Substitutions in a minibinder against an actinomycete PqqD family protein

The target was the PqqD family protein of the HPr-rel-A system from Actinomycetes: MTLRPRAQVTMTRADDGMVVLDERTGRYWQLNHSAAYMLERLVDGDTVDQVAEHVAASAGVDTADVRSDVDAFIGRLRHAGLIAE

The starting design was a 94-residue minibinder: SPRLSREERRAALRLFAEIFLFVRKKKKKKKKGEEEDEEEEERLERFERALERFLRKHGLPPLPDPEEAEDDPIYAEGELTAEALADFKRLFFQ

This is the structural model for those sequences.
């Protein structure tokens, strides 16, 4: 399952973060480094479980905790109207 | 709608997002000790100051250091109104 930003959304990546821009509304969000990584992986087709496993291994923490964080992050993007259904 | 055409609005929005990248990329290049032109550094500093002034004028979040927001995946948000975007275009589309 691939996370799909809505058509008017532009993702502009830097090494230390990302700006997500809704070109229709002019609203924008500043994402930290890990959020930028998570979003790009999900858009590129990684599953929530795959992203959570990679992040958890890299940070030395429990995968279930990271999975919860990834789910919450996606929920925030959906609430902001950035994700296609 | 504002004074900008739809195409001009899109271009201004895209440029706005890209300036964050440009400023941060140049700062990282300097920190790594890579070769830098003094004239380019002065130009970058002018752009950063102009952008910071623009953000303050329109009540938008300041240019962040993403490392300062590591605990919050979405650490700031804003809205570029039609007025702000027209002003941005005037200042940066030279």

The site centred on the target's sheet. The binder's strand and flanking loops, P73 to L80, paired through backbone hydrogen bonds with target G26 to N32, and binder I74 nestled among target W29, L31, F73 and R76. The binder's first helix lay across target T12, A14, V19, L21 and Y28, with its arginines near target E23.

All structures and binding effects here were computed, so they are plausible estimates and not measurements. Each variant was made from, and compared with, the best design up to that point, called the reference.

As far as binding the target goes, E18K was predicted to be beneficial. This first-helix position only grazed target T12, as either glutamate or lysine, so direct contacts did not explain why reversing the charge helped. The substitution was carried forward.

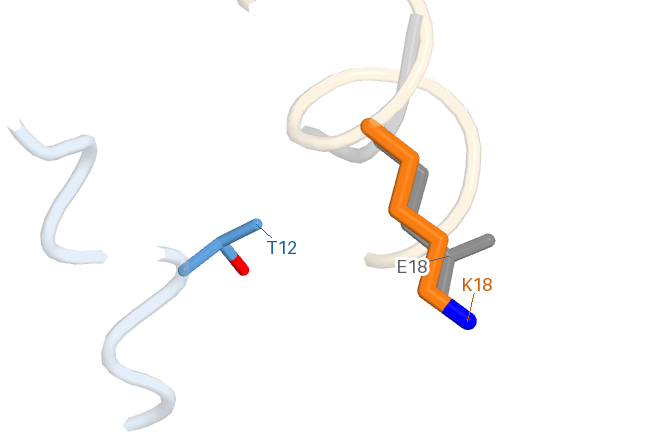
E18K beside target T12, with the old side chain in gray, the new one in orange and the target in blue. These views use one predicted model apiece and draw its polar contacts as dashes; a bond that most other predictions lack is treated as absent in the text.

With L21N+K28N+E77F, the modelled association improved greatly, and this variant became the reference. On the binder's strand, E77 had formed a salt bridge with target R27 and a hydrogen bond with target W29. F77 lay against both, and an aromatic ring plausibly suits their flat guanidinium and indole groups. In the first helix, the asparagines gave up the contacts of L21 around target A14 and of K28 with target D16. The binder also shifted, bringing its L4 against target E23. No one substitution could be given the credit.

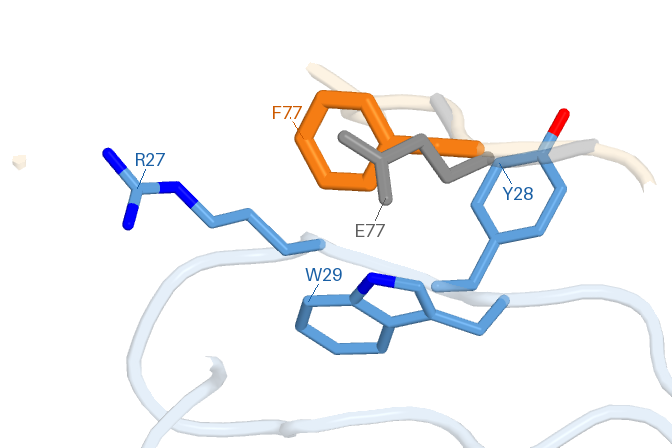
E77F with target R27, Y28 and W29.

Relative to the new reference, P73V made the predicted interaction weaker. In the loop before the binder's strand, valine kept the backbone hydrogen bond to target N32 and added packing against target N32 and A35. The extra contact brought no net benefit, perhaps because proline's rigidity mattered more for setting up the strand.

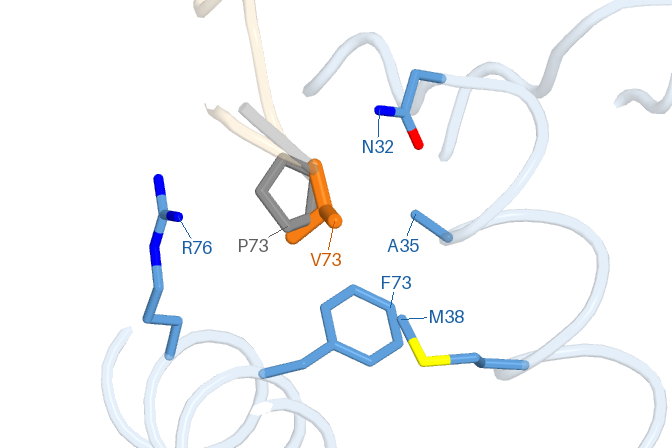
P73V among target N32, A35, M38, F73 and R76.

For predicted binding, E79D was strongly detrimental. E79, at the end of the binder's strand, had rested against target R27 and formed a salt bridge with it. Aspartate kept the charge but hardly reached the target, suggesting that glutamate's extra methylene was needed. Binder L4 also lost its hold on target E23.

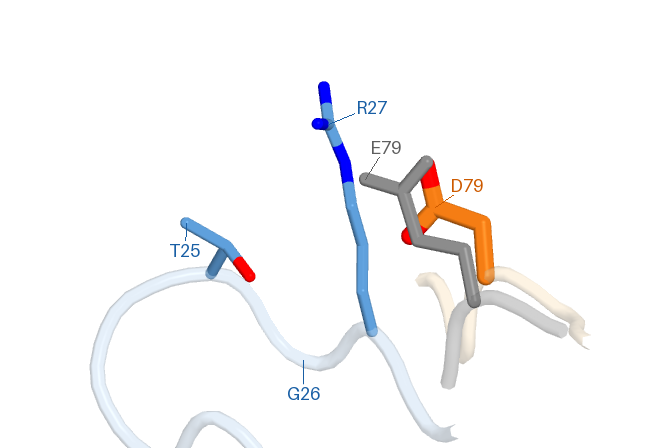
E79D near target T25, G26 and R27.

With L4E, the computed association deteriorated sharply. Leucine in the binder's N-terminal loop had contacted target L21 and E23 and made a backbone hydrogen bond to the latter. Glutamate found no lasting contact, and the binder moved. An acid was probably a poor match for a hydrophobic patch beside another acid.

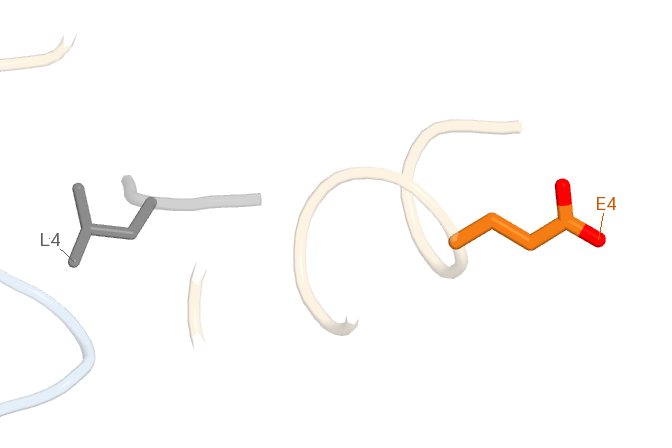
L4E, with the old binder superimposed on the new pose.

Compared with the reference, Y75Q made the modelled interaction much weaker. Glutamine preserved the strand pairing and still lay along target Q30, L31 and N32, but lost tyrosine's additional hydrogen bond to Q30. Binder I74 also came away from target L31 and F73, so the ring may have helped seat its neighbour.

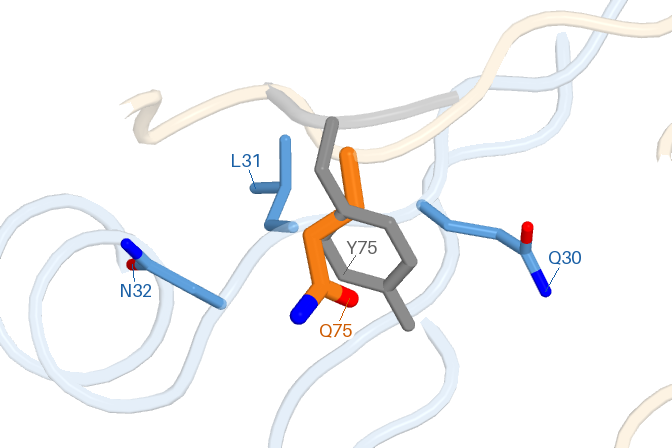
Y75Q alongside target Q30, L31 and N32.

A76V was predicted to be very harmful to binding. This strand position kept its backbone hydrogen bond with target Q30 but no longer packed against it, and binder A69 and E70 lost their hydrogen bonds to target N32. The branched side chain may have prevented the close approach that alanine allowed.

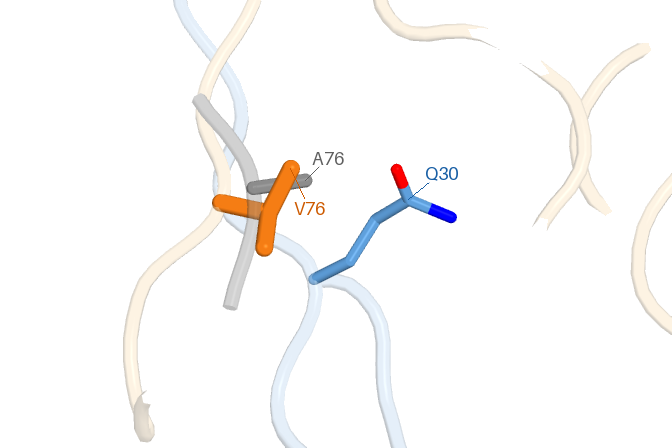
A76V next to target Q30.

With A12Y, the predicted association fell off steeply. Alanine in the first helix had only brushed target L21, and tyrosine gained no stable contact. The binder repositioned, its L13 meeting target L21 and E23 while its L4 left E23. The added bulk seemed to disturb how the helix sat.

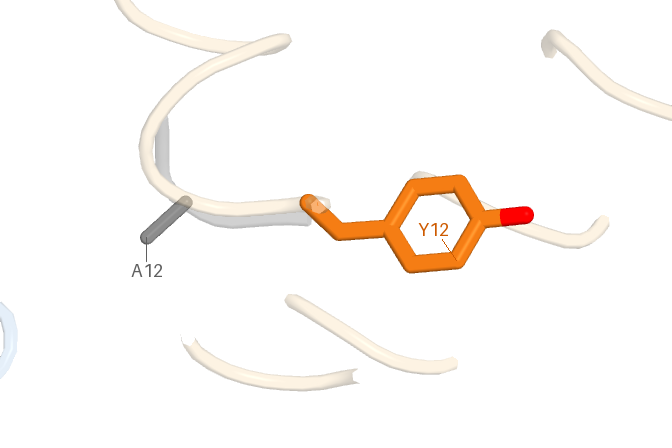
A12Y, with the old binder overlaid on the new pose.

A76S made the computed interaction far weaker than the reference's. Serine retained both the backbone hydrogen bond and the packing with target Q30, yet the pose changed and binder L4 disengaged from target E23. Local contacts did not explain the loss, though together with the valine result it suggested a need for a small, nonpolar side chain.

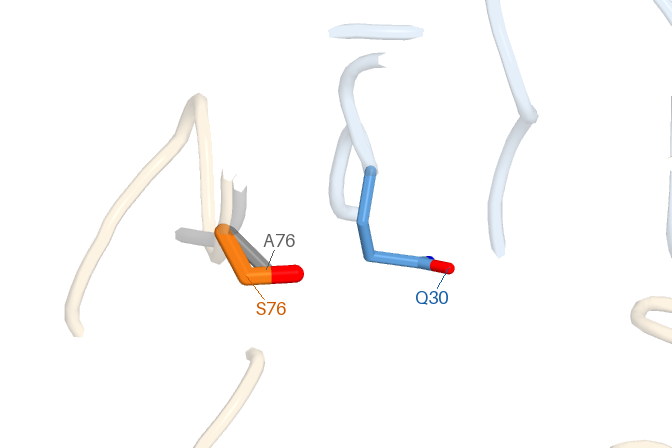
A76S next to target Q30.

In terms of expected binding, F16Y+Y75I+A76I was highly detrimental, and the binder could not be placed reliably. In the reference, F16 of the first helix had covered target V19, L21 and Y28, while binder Y75 and A76 held target Q30. Isoleucine at 76 may have repeated valine's difficulty, but a hydroxyl on a hydrophobic patch or the missing ring at 75 could also have contributed.

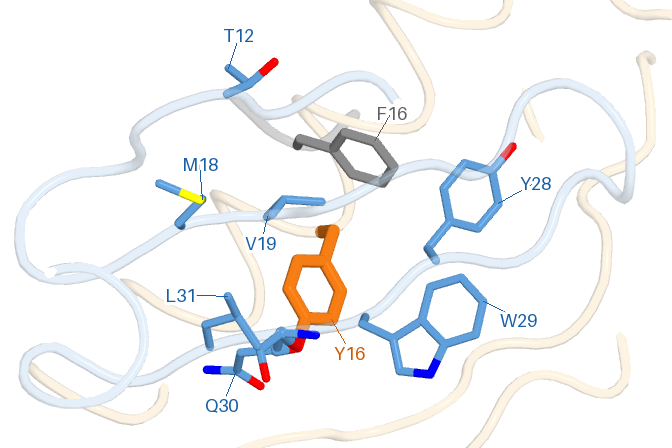
F16Y with target residues including V19, Y28 and Q30.

With F20Y+F77Y+L80F, the modelled association worsened greatly. F20 in the first helix had lain over target A14, G17, M18 and V19, whereas tyrosine met target Q30 in a shifted pose. Binder Y77 and F80 preserved their predecessors' contacts along the target's strand. That made position 20 the likeliest cause, although it was not tested alone.

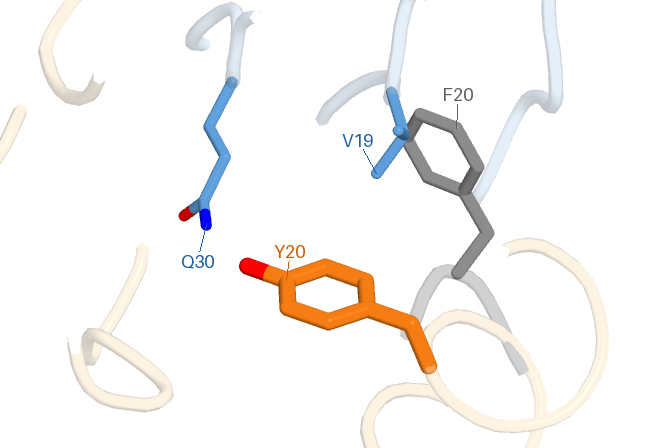
F20Y with target V19 and Q30, the old binder superimposed on the new pose.

Against the reference, L4I made the predicted interaction much weaker. Although similarly hydrophobic, isoleucine lost this loop position's packing against target L21 and E23, along with the backbone hydrogen bond. Since glutamate had lost them too, leucine's shape appeared to matter as well as its nonpolar character.

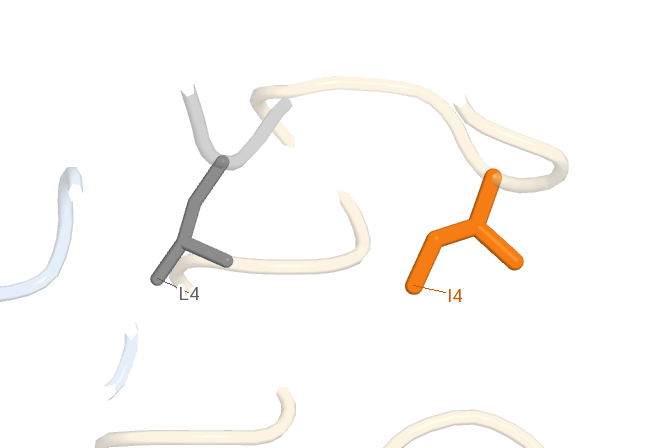
L4I, with the old binder overlaid on the new pose.

For computed binding, R3E was strongly unfavorable. Arginine in the binder's N-terminal loop had leaned against target R24. Glutamate offered a complementary charge but formed no persistent contact, so the long arginine side chain was probably useful as a packing surface.

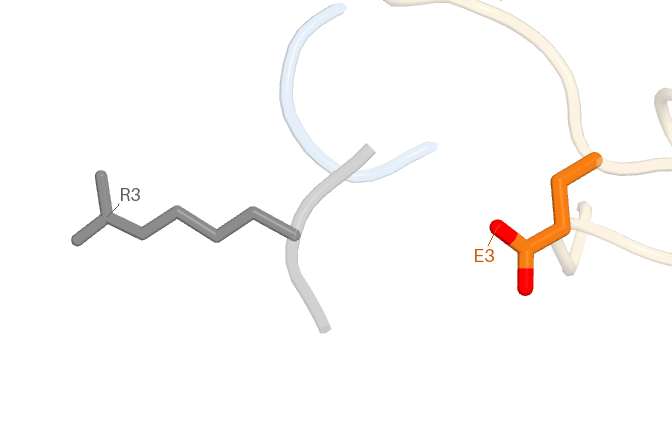
R3E, with the old binder superimposed on the new pose.

With F20V+F77W+E79D, the predicted association deteriorated. Of the patch that F20 had covered, the smaller valine reached only target V19. On the binder's strand, W77 touched target W29 but no longer R27, and D79 touched target R27 without the salt bridge. The pose shifted, and with every altered position losing something, the cost could not be apportioned.

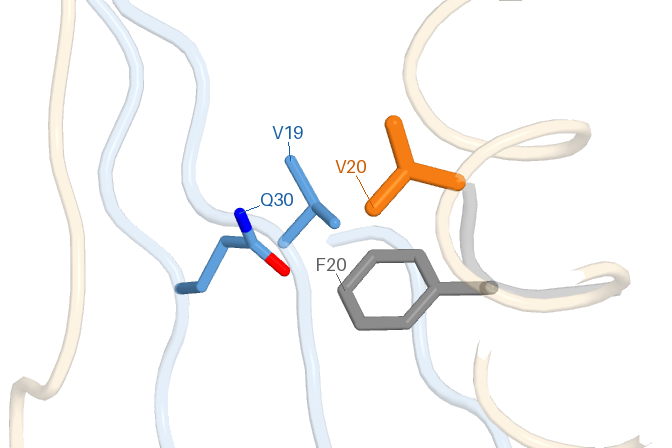
F20V with target V19 and Q30, the old binder overlaid on the new pose.

Relative to the reference, L4R+E70D+A76V made the expected interaction far weaker and left no dependable pose. The substitutions affected the N-terminal contact with target L21 and E23, the third helix at target N32, and the strand at target Q30. A76V had been very damaging alone and might have sufficed here.

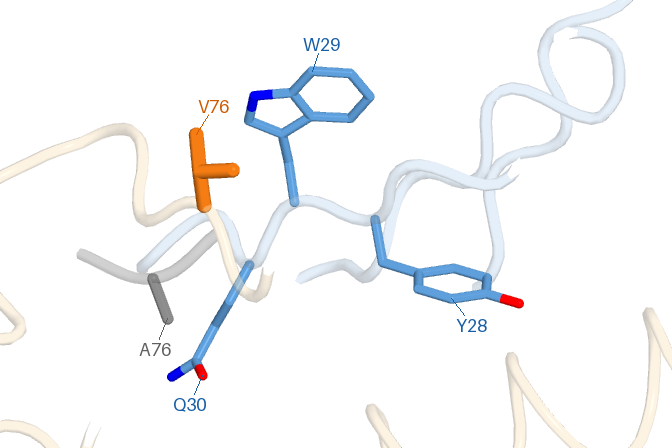
A76V with target Y28, W29 and Q30.

S1N+E70H+L80K was predicted to be severely detrimental to binding, again with an uncertain placement. Binder S1 had scarcely met target R24, and binder E70 had bonded to target N32 through its backbone. L80, just beyond the binder's strand, had paired with target G26 and rested on target Y28. Replacing that hydrophobic side chain with a charged one was a plausible cause, though not an isolated one.

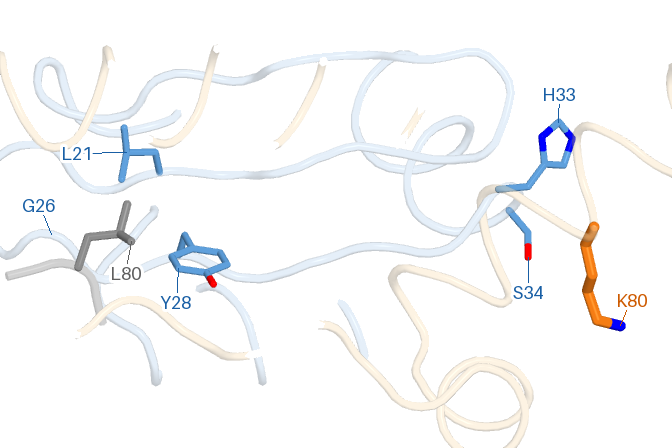
L80K near target L21, G26 and Y28, with the variant superimposed on the earlier design's pose.

With G78S, the modelled association declined drastically, and no trustworthy pose emerged. Glycine in the binder's strand had made a backbone hydrogen bond with target Y28. Presumably the position either lacked room for a side chain or needed a backbone conformation that glycine adopts more easily.

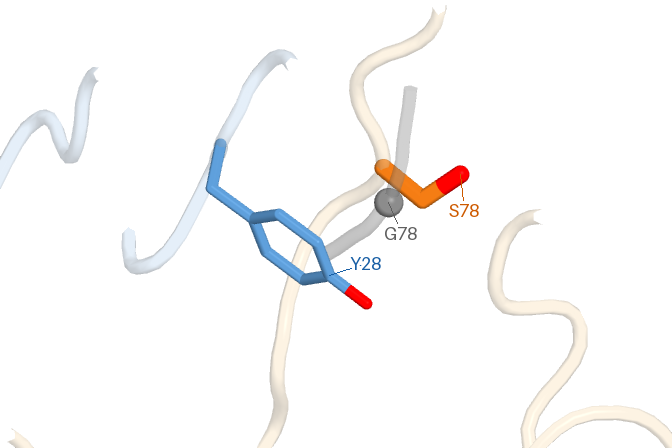
G78S beside target Y28, with the variant overlaid on the earlier design's pose.

L60V made the predicted interaction much weaker than the reference's, leaving the binder's position unresolved. This loop leucine had only skimmed target Y28, too little contact to explain the result. It may instead have supported the binder's own fold.

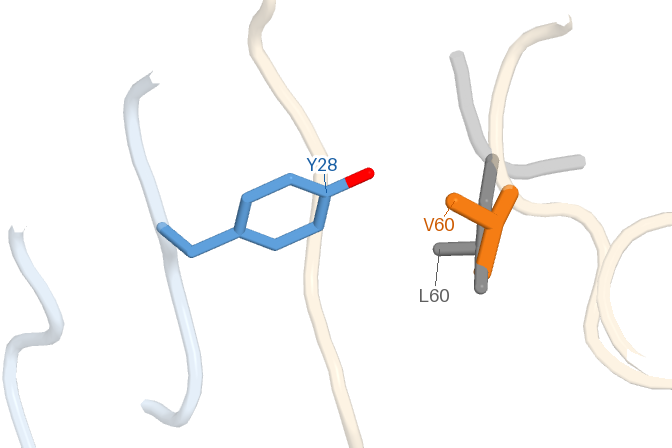
L60V near target Y28.

As for predicted binding, K27Q+A69V+E70D was detrimental. Glutamine in the first helix lost lysine's packing and salt bridge with target D16. In the third helix, V69 kept its backbone hydrogen bond to target N32 and added packing, while D70 lost its bond to that residue. The missing charge pair could have contributed, but the effects were not separated.

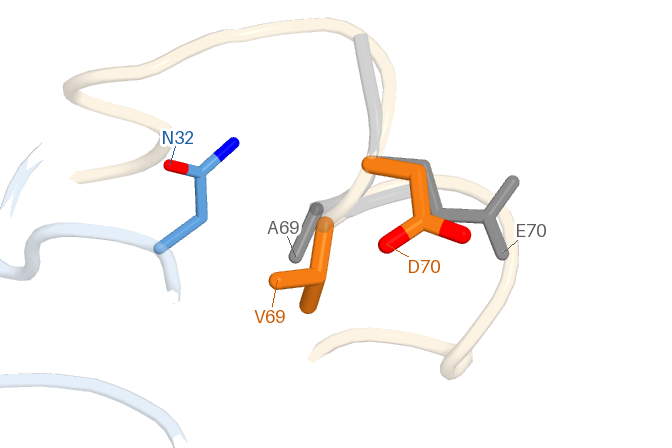
A69V+E70D beside target N32.

The best design overall was E18K+L21N+K28N+E77F, which had a confidently modelled interface and was predicted to bind far better than the start: SPRLSREERRAALRLFAKIFNFVRKKKNKKKKGEEEDEEEEERLERFERALERFLRKHGLPPLPDPEEAEDDPIYAFGELTAEALADFKRLFFQ

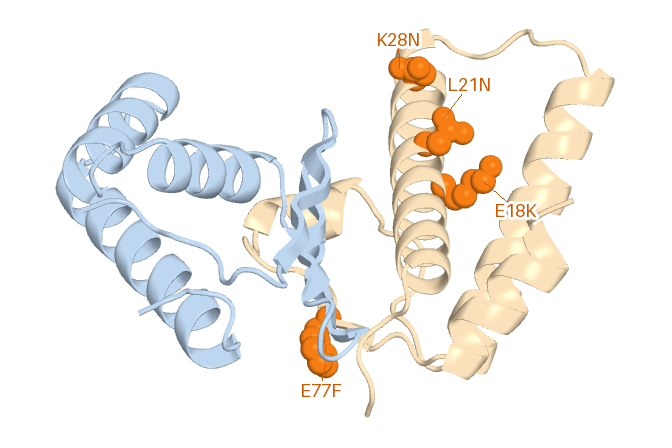
The whole final complex, with the target in pale blue, the binder in pale orange and the side chains that differ from the start as orange spheres.

The predictions favored a binder strand paired along target G26 to N32. On the binder, that meant a rigid P73, a hydrophobic I74, tyrosine at 75 against target Q30, alanine at 76 and glycine at 78. Phenylalanine at 77 against target R27 and W29 belonged to the best combination, with a glutamate at 79 long enough to reach target R27 and a leucine at 80 on target Y28.

Across the sheet, the favored design placed binder F16 and F20 over the nonpolar patch around target V19, and a positive K27 beside target D16. At the binder's N-terminus, the predictions preferred R3 against target R24 and leucine at 4 against target L21 and E23. They argued against enlarging binder positions 12, 76 or 78, and against assuming that conservative substitutions such as L4I, L60V or E79D are harmless.